Q: The target is a YpoC-like domain-containing protein from Bacillaceae: MRVPTEWAHPLFFPDGHMVDTLPDEPFPLLLKQVPFYYDIVPTFPLPWEDIEQSLPALIALWREEKMELERCFARRDRRAARGPIVRGLAYLLSALCWLNGRPMANVVDWMDTVAALPHKPVNAVERLQFIFAGPDRYPSFVQLNELFAETEKLAHKQIAIKKRMAR

The starting minibinder is: MEEEEEELTEEDVIELIEEDFEDFPEFVKNLLKKVGKYMDLDDPEQREEVKKLLYFKYEEFINNVKEVLEEYEESNQ

The two are predicted to dock like this:
Amino acid sequence: MRVPTEWAHPLFFPDGHMVDTLPDEPFPLLLKQVPFYYDIVPTFPLPWEDIEQSLPALIALWREEKMELERCFARRDRRAARGPIVRGLAYLLSALCWLNGRPMANVVDWMDTVAALPHKPVNAVERLQFIFAGPDRYPSFVQLNELFAETEKLAHKQIAIKKRMAR
Amino acid sequence: MEEEEEELTEEDVIELIEEDFEDFPEFVKNLLKKVGKYMDLDDPEQREEVKKLLYFKYEEFINNVKEVLEEYEESNQ
Repeated sequence: MRVPTEWAHPLFFPDGHMVDTLPDEPFPLLLKQVPFYYDIVPTFPLPWEDIEQSLPALIALWREEKMELERCFARRDRRAARGPIVRGLAYLLSALCWLNGRPMANVVDWMDTVAALPHKPVNAVERLQFIFAGPDRYPSFVQLNELFAETEKLAHKQIAIKKRMAR
Repeated sequence: MEEEEEELTEEDVIELIEEDFEDFPEFVKNLLKKVGKYMDLDDPEQREEVKKLLYFKYEEFINNVKEVLEEYEESNQ
């Protein structure tokens, strides 16, 4: 598939704007291969309209990466840590947007996108910049994990609000 | 639709602040346990990265306290 200009950030797509043929995988497994896949190629139900299912799915993907990252840093293997951190960062950017009922529609301008979100961790943009500056460092992993924990708390709050309004 | 929300009591406020106040020292303790094993703290750049991370966590704590106090004031006006 061709990666549209809005998503073609070099951290996530270092080999440019073409991705090889993808297997037929259930939601959310294609995110392991193509960052932001479901933001680029929306699938019904739309993830940002079905956050009771979609946000826990992203959090589960992060937990898998977290386990691998703990092993990487235990052996001081920063090179191996980069992939999982970059994937986790992509999962988090999608999760923040989905939490707010919208797709992650522009990754190249992610700072403006995140800054505009009503529901987000405190200082989210600065904390994300900290990760982007060194996406293979242990403090970047710790910060990413903290942002995910806070996003999960926000997700629980938003899901509870939606349940009350639907009654 | 208007929902009737339960007002925060003084006991609720104290409990919420105490939970946040306990989280920060535990975060520091766990972080320091790991950085000695996973990082080179003789490198001043790596020490600065740890300081920045601690500052973000401290700002989170302060923000949470402010929010609890603001909510209490609003529910009692």

A: All structures and outcomes here are computed predictions, plausible but unverified by measurement.

Q: Binder F56 lies against target E126, R127 and F130. What is the net effect of F56R on binding?

A: A large predicted loss, with no reliable bound arrangement. Arginine probably suits F130 less well than a ring does, and may repel R127. The starting design remains the reference.

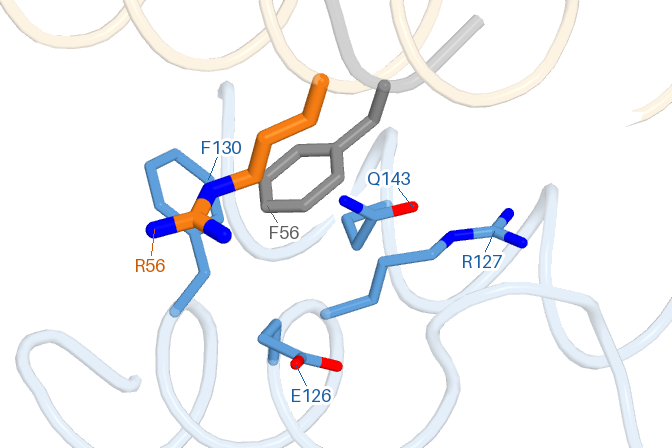
F56R beside target E126, R127, F130 and Q143, with the old side chain gray, the new one orange and target residues blue. Dashes in these pictures mark polar contacts in a single prediction; the discussion ignores those that don't recur across predictions.

Q: Binder L53, in helix 2, touches target P139, V142 and Q143. Is L53V harmful or helpful?

A: Helpful, the predictions say. Valine meets target F130 and P139, and binder F56 now reaches target Q143, although binder E45 loses its salt bridge to target R137. The shorter side chain may let the helix settle closer. This mutant becomes the reference.

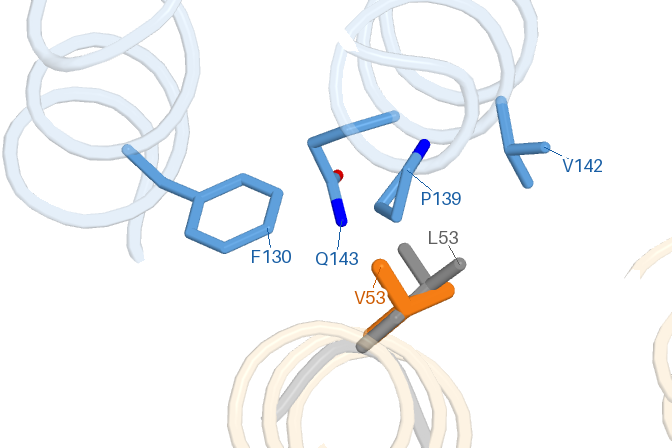
L53V with target F130, P139, V142 and Q143.

Q: Binder K34 rests on target Y138, Q46 grazes target R78, and F56 sits as just described. Verdict on K34Q/Q46E/F56W?

A: Strongly detrimental, as modelled. Q34 keeps Y138, E46 has no stable partner, and W56 adds target N123, while binder M39 leaves Y138. These modest shifts don't explain the drop, and no replacement can be blamed alone.

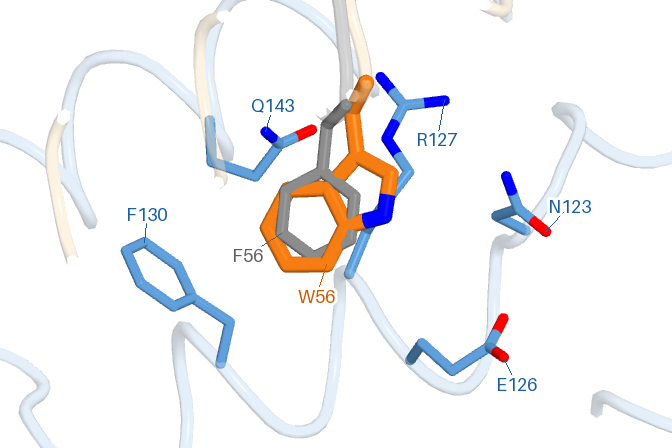
F56W with target N123, E126, R127, F130 and Q143.

Q: Binder loop residue M39 touches target Y138 and P139, while E49 lies along target F130, R137 and P139, pairing with R137's charge. Which direction does binding move with M39G/E49M/F56W?

A: Sharply downward, by prediction. G39 only brushes target R76, M49 keeps its neighbours without the salt bridge, and W56 again adds N123. Binder V53 loses P139, and E45 regains R137. Reduced packing around P139 and the missing charge at 49 are plausible causes.

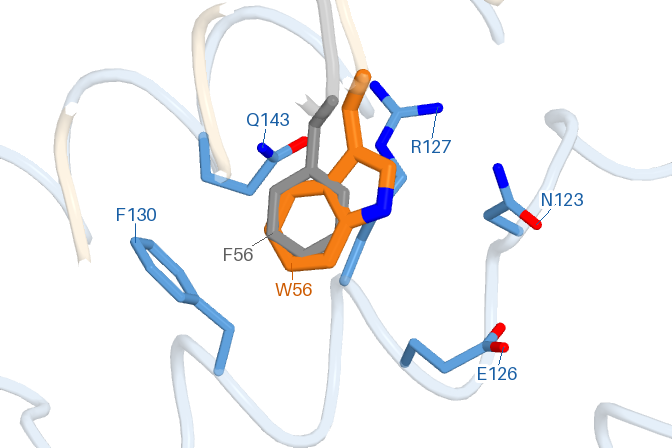
F56W among target N123, E126, R127, F130 and Q143.

Q: Binder L31, in helix 1, touches target V142, and E60 sits against target E150, with E146 nearby. What is the net effect of L31F/F56W/E60Y?

A: A predicted gain. F31 spans target Y138 and V142, W56 keeps phenylalanine's partners, and Y60 rests on E150 while hydrogen bonding to target K153. Binder M39 loses Y138. Broader packing and relief of repulsion between acids may both contribute. Tryptophan can evidently be accommodated, though its own effect is unresolved. This is the new reference.

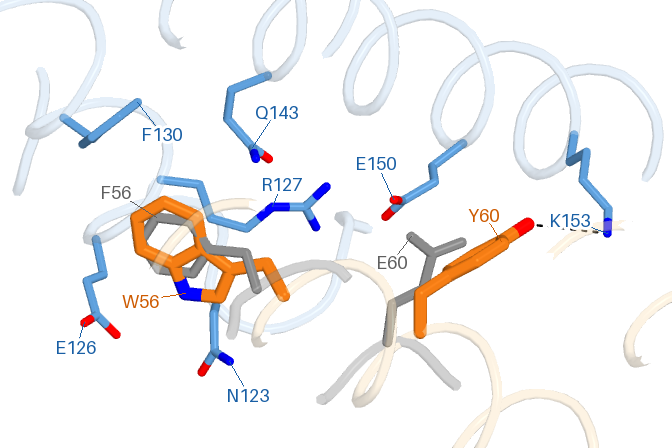
F56W and E60Y with target N123, E126, R127, F130, Q143, E150 and K153.

Q: Binder Y38 covers target F73, A74 and Y138. Is Y38Q harmful or helpful?

A: Neither, in the prediction. Glutamine loses A74 but keeps the others and hydrogen bonds to F73's backbone, perhaps compensating for the missing ring. The reference keeps tyrosine.

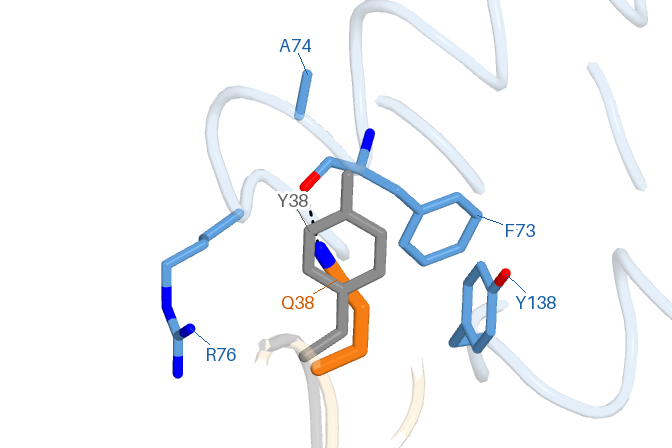
Y38Q with target F73, A74, R76 and Y138.

Q: Binder E7, in the N-terminal loop, has no lasting target contact. Verdict on E7K?

A: Neutral, as computed, and not retained. Lysine finds no partner either, so this charge probably matters little.

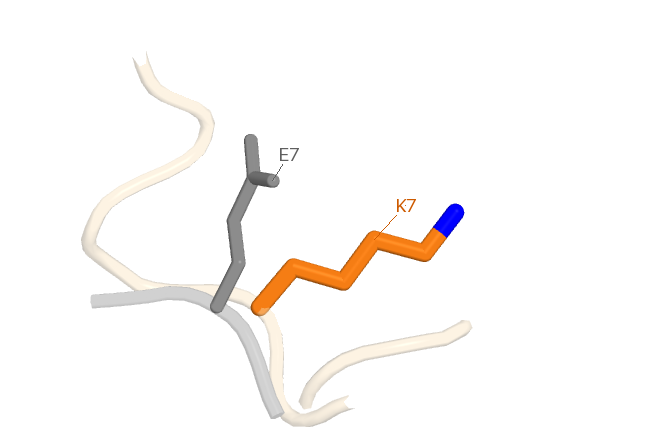
E7K, with the old binder overlaid on the new pose and no target residue close enough to draw.

Q: Binder F27 lies on target V142 and E146, K34 on target Y138, and E49 pairs with target R137. Which direction does binding move with F27N/K34R/E49K?

A: Steeply downward in the model, which finds no convincing complex. Asparagine removes a hydrophobic ring, and K49 would face a like charge in R137. Either could be costly, but neither is separated from K34R.

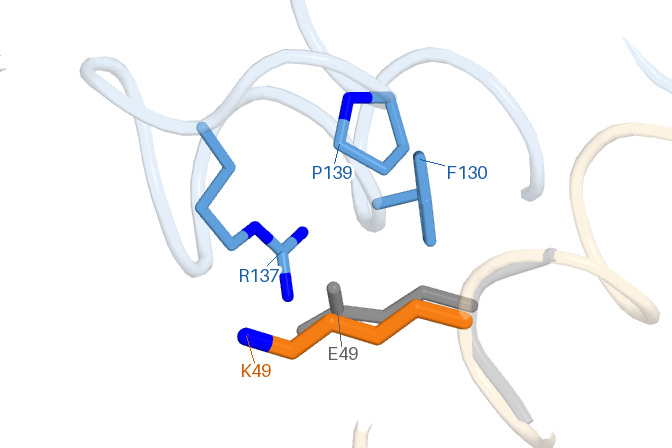
E49K overlaid on the earlier design's pose, with target F130, R137 and P139.

Q: Binder R47, Y58 and I62, in helix 2, make no steady contact with the target. What is the net effect of R47I/Y58L/I62L?

A: No net effect is predicted. The new side chains also stay clear, which probably explains it, although binder V35 and M39 pick up target Y138. The reference stands.

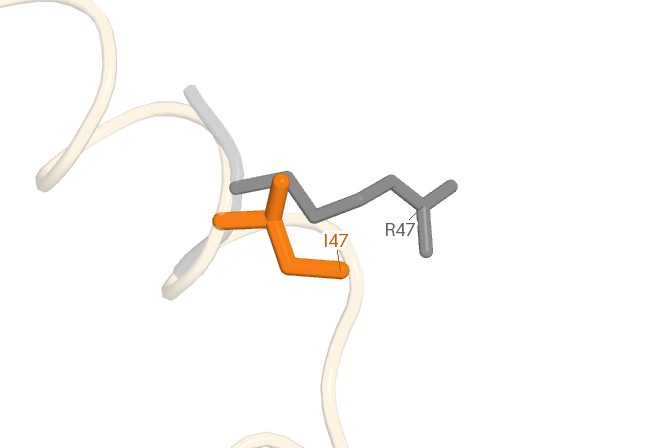
R47I, with no target residue near enough to show.

Q: In binder helix 1, D20 skims target K153, F27 touches target V142 and E146, and F31 touches target Y138 and V142. Is D20P/F27I/F31Y harmful or helpful?

A: Very harmful, by prediction, leaving no dependable pose. Proline may disrupt the helix, isoleucine may not fill the ring's space, and tyrosine may bury a hydroxyl. Their shares are unknown.

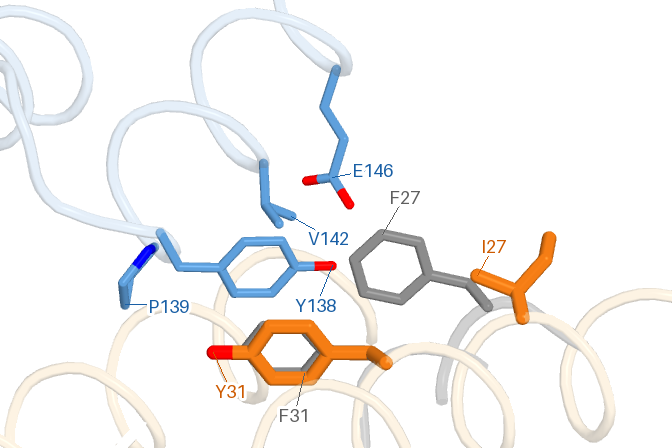
F31Y and F27I with target Y138, P139, V142 and E146.

Q: Binder D20 still skims target K153, K34 rests on target Y138, and V35 has no stable contact. Verdict on D20Y/K34G/V35A?

A: Beneficial, as modelled. Y20 has no steady partner, and G34 and A35 only graze Y138. However, binder F31 gains target P139 and M39 regains Y138, while V53 loses P139. Smaller side chains may let helix 1 fit around Y138, though Y20 could also contribute. All three enter the reference.

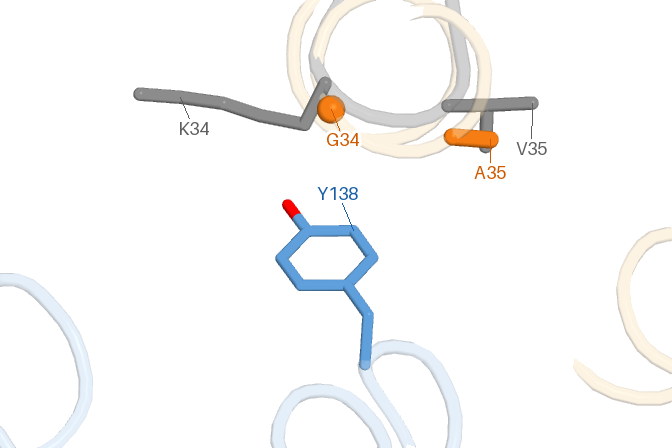
K34G and V35A beside target Y138.

Q: Binder Y38 still covers target F73, A74 and Y138. Which direction does binding move with Y38M?

A: Nowhere; the prediction stays flat. Like glutamine, methionine keeps F73 and Y138 without A74, suggesting that reach matters more here than a ring. Tyrosine stays.

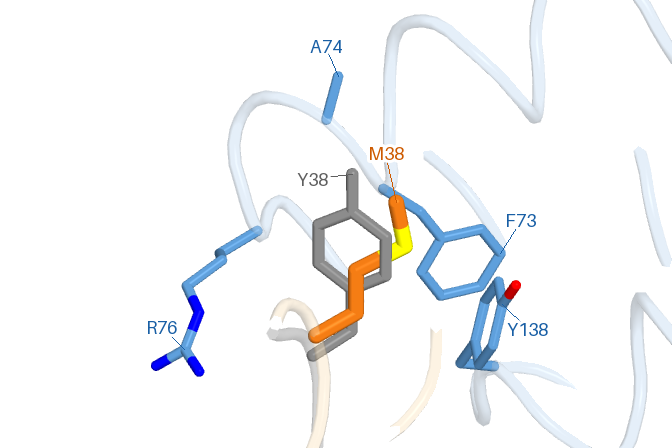
Y38M with target F73, A74, R76 and Y138.

Q: Binder E3 has no regular partner, Y60 meets target E150 and K153, and E67 forms a salt bridge with target K157. What is the net effect of E3R/Y60L/E67D?

A: Essentially none is expected, so the reference stays. R3 and D67 lack stable contacts, L60 keeps only E150, and binder W56 gains a hydrogen bond to target E126. The links to both lysines seem dispensable, unless that bond offsets their loss.

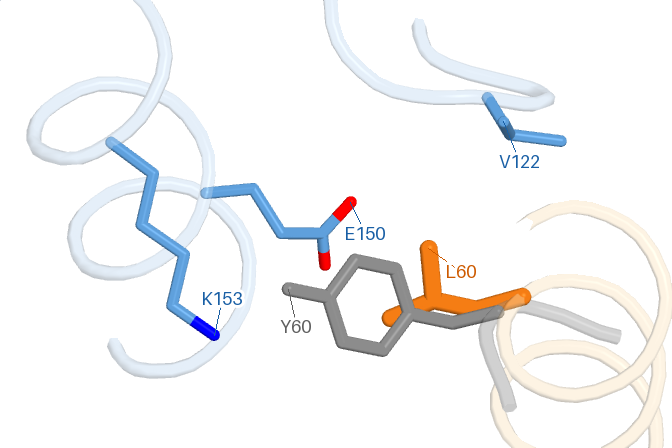
Y60L with target V122, E150 and K153.

Q: Binder Y38 is unchanged, W56 spans target N123, E126, R127, F130 and Q143, and K57 pairs with target E146. Is Y38W/W56M/K57N harmful or helpful?

A: Harmful, according to the model. W38 keeps tyrosine's contacts, but M56 holds only R127 and F130, and N57 trades the salt bridge for a hydrogen bond to Q143. Binder E49 slips off target F130 and P139, and E59 leaves N123 for the like-charged E126. Fresh contacts from binder V53 to target P139 and Y60 to R127 apparently cannot offset this loosening of helix 2.

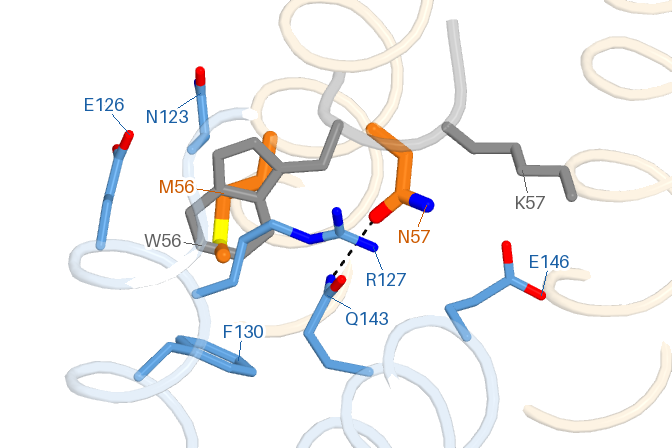
W56M and K57N with target N123, E126, R127, F130, Q143 and E146.

Q: Binder E2, near the N-terminus, just brushes target R164. Verdict on E2Q?

A: Predicted to be neutral, and not kept. Glutamine makes no steady contact, and the original one was probably too marginal to matter.

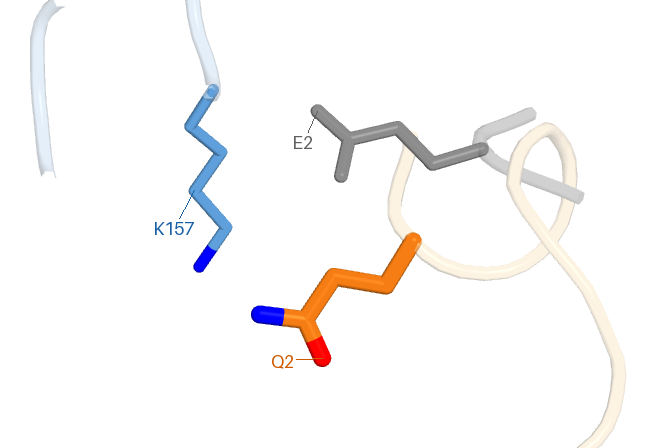
E2Q and target K157, with the old binder overlaid on the new pose.

Q: Binder F31 touches target Y138, P139 and V142, G34 grazes Y138, and V53 touches target F130. Which direction does binding move with F31W/G34N/V53Y?

A: Far downward, as computed, with no credible bound pose. Every replacement adds bulk, so crowding is a likely cause, though its source is not isolated.

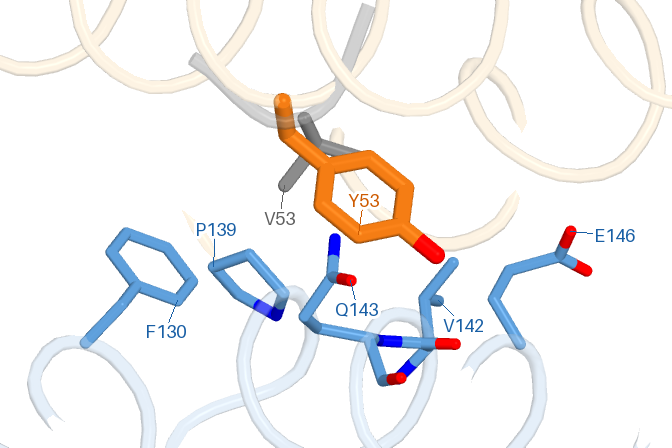
V53Y overlaid on the earlier design's pose, with target F130, P139, V142, Q143 and E146.

Q: Which design is best overall?

A: The reference carrying D20Y/L31F/K34G/V35A/L53V/F56W/E60Y, predicted to bind far better than the start, with a confidently modelled interface: MEEEEEELTEEDVIELIEEYFEDFPEFVKNFLKGAGKYMDLDDPEQREEVKKVLYWKYEYFINNVKEVLEEYEESNQ

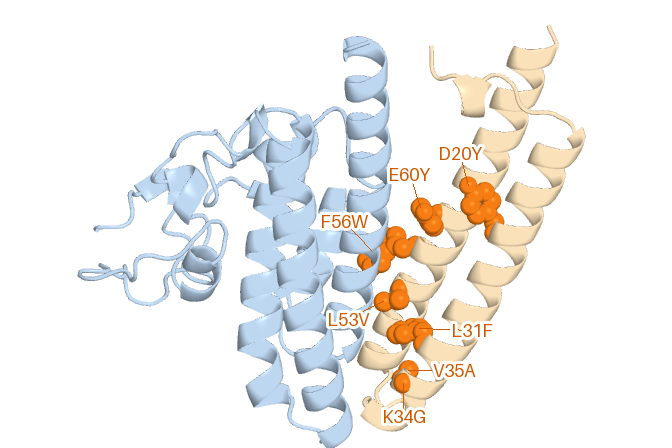
The final complex, with the target pale blue, the binder pale orange and side chains that differ from the start as orange spheres.

Q: What does this target want from a binder?

A: The predictions favor hydrophobic packing around target F130, Y138, P139 and V142. That means phenylalanines at binder 27 and 31, methionine at 39, a compact valine at 53, and a large aromatic at 56 against target R127 and F130. Small residues at binder 34 and 35 appear to suit Y138, while 38 accepts tyrosine, glutamine or methionine.

Around this patch, they favor keeping binder E49 opposite target R137 and K57 opposite E146, with an uncharged residue at 60 beside target E150. Apart from those for positions 38, 53 and 56, these preferences rest on grouped replacements.

The predictions disfavor arginine at binder 56. More tentatively, they argue against lysine at 49, proline in helix 1, losing the ring at 27, and enlarging 31, 34 and 53 together.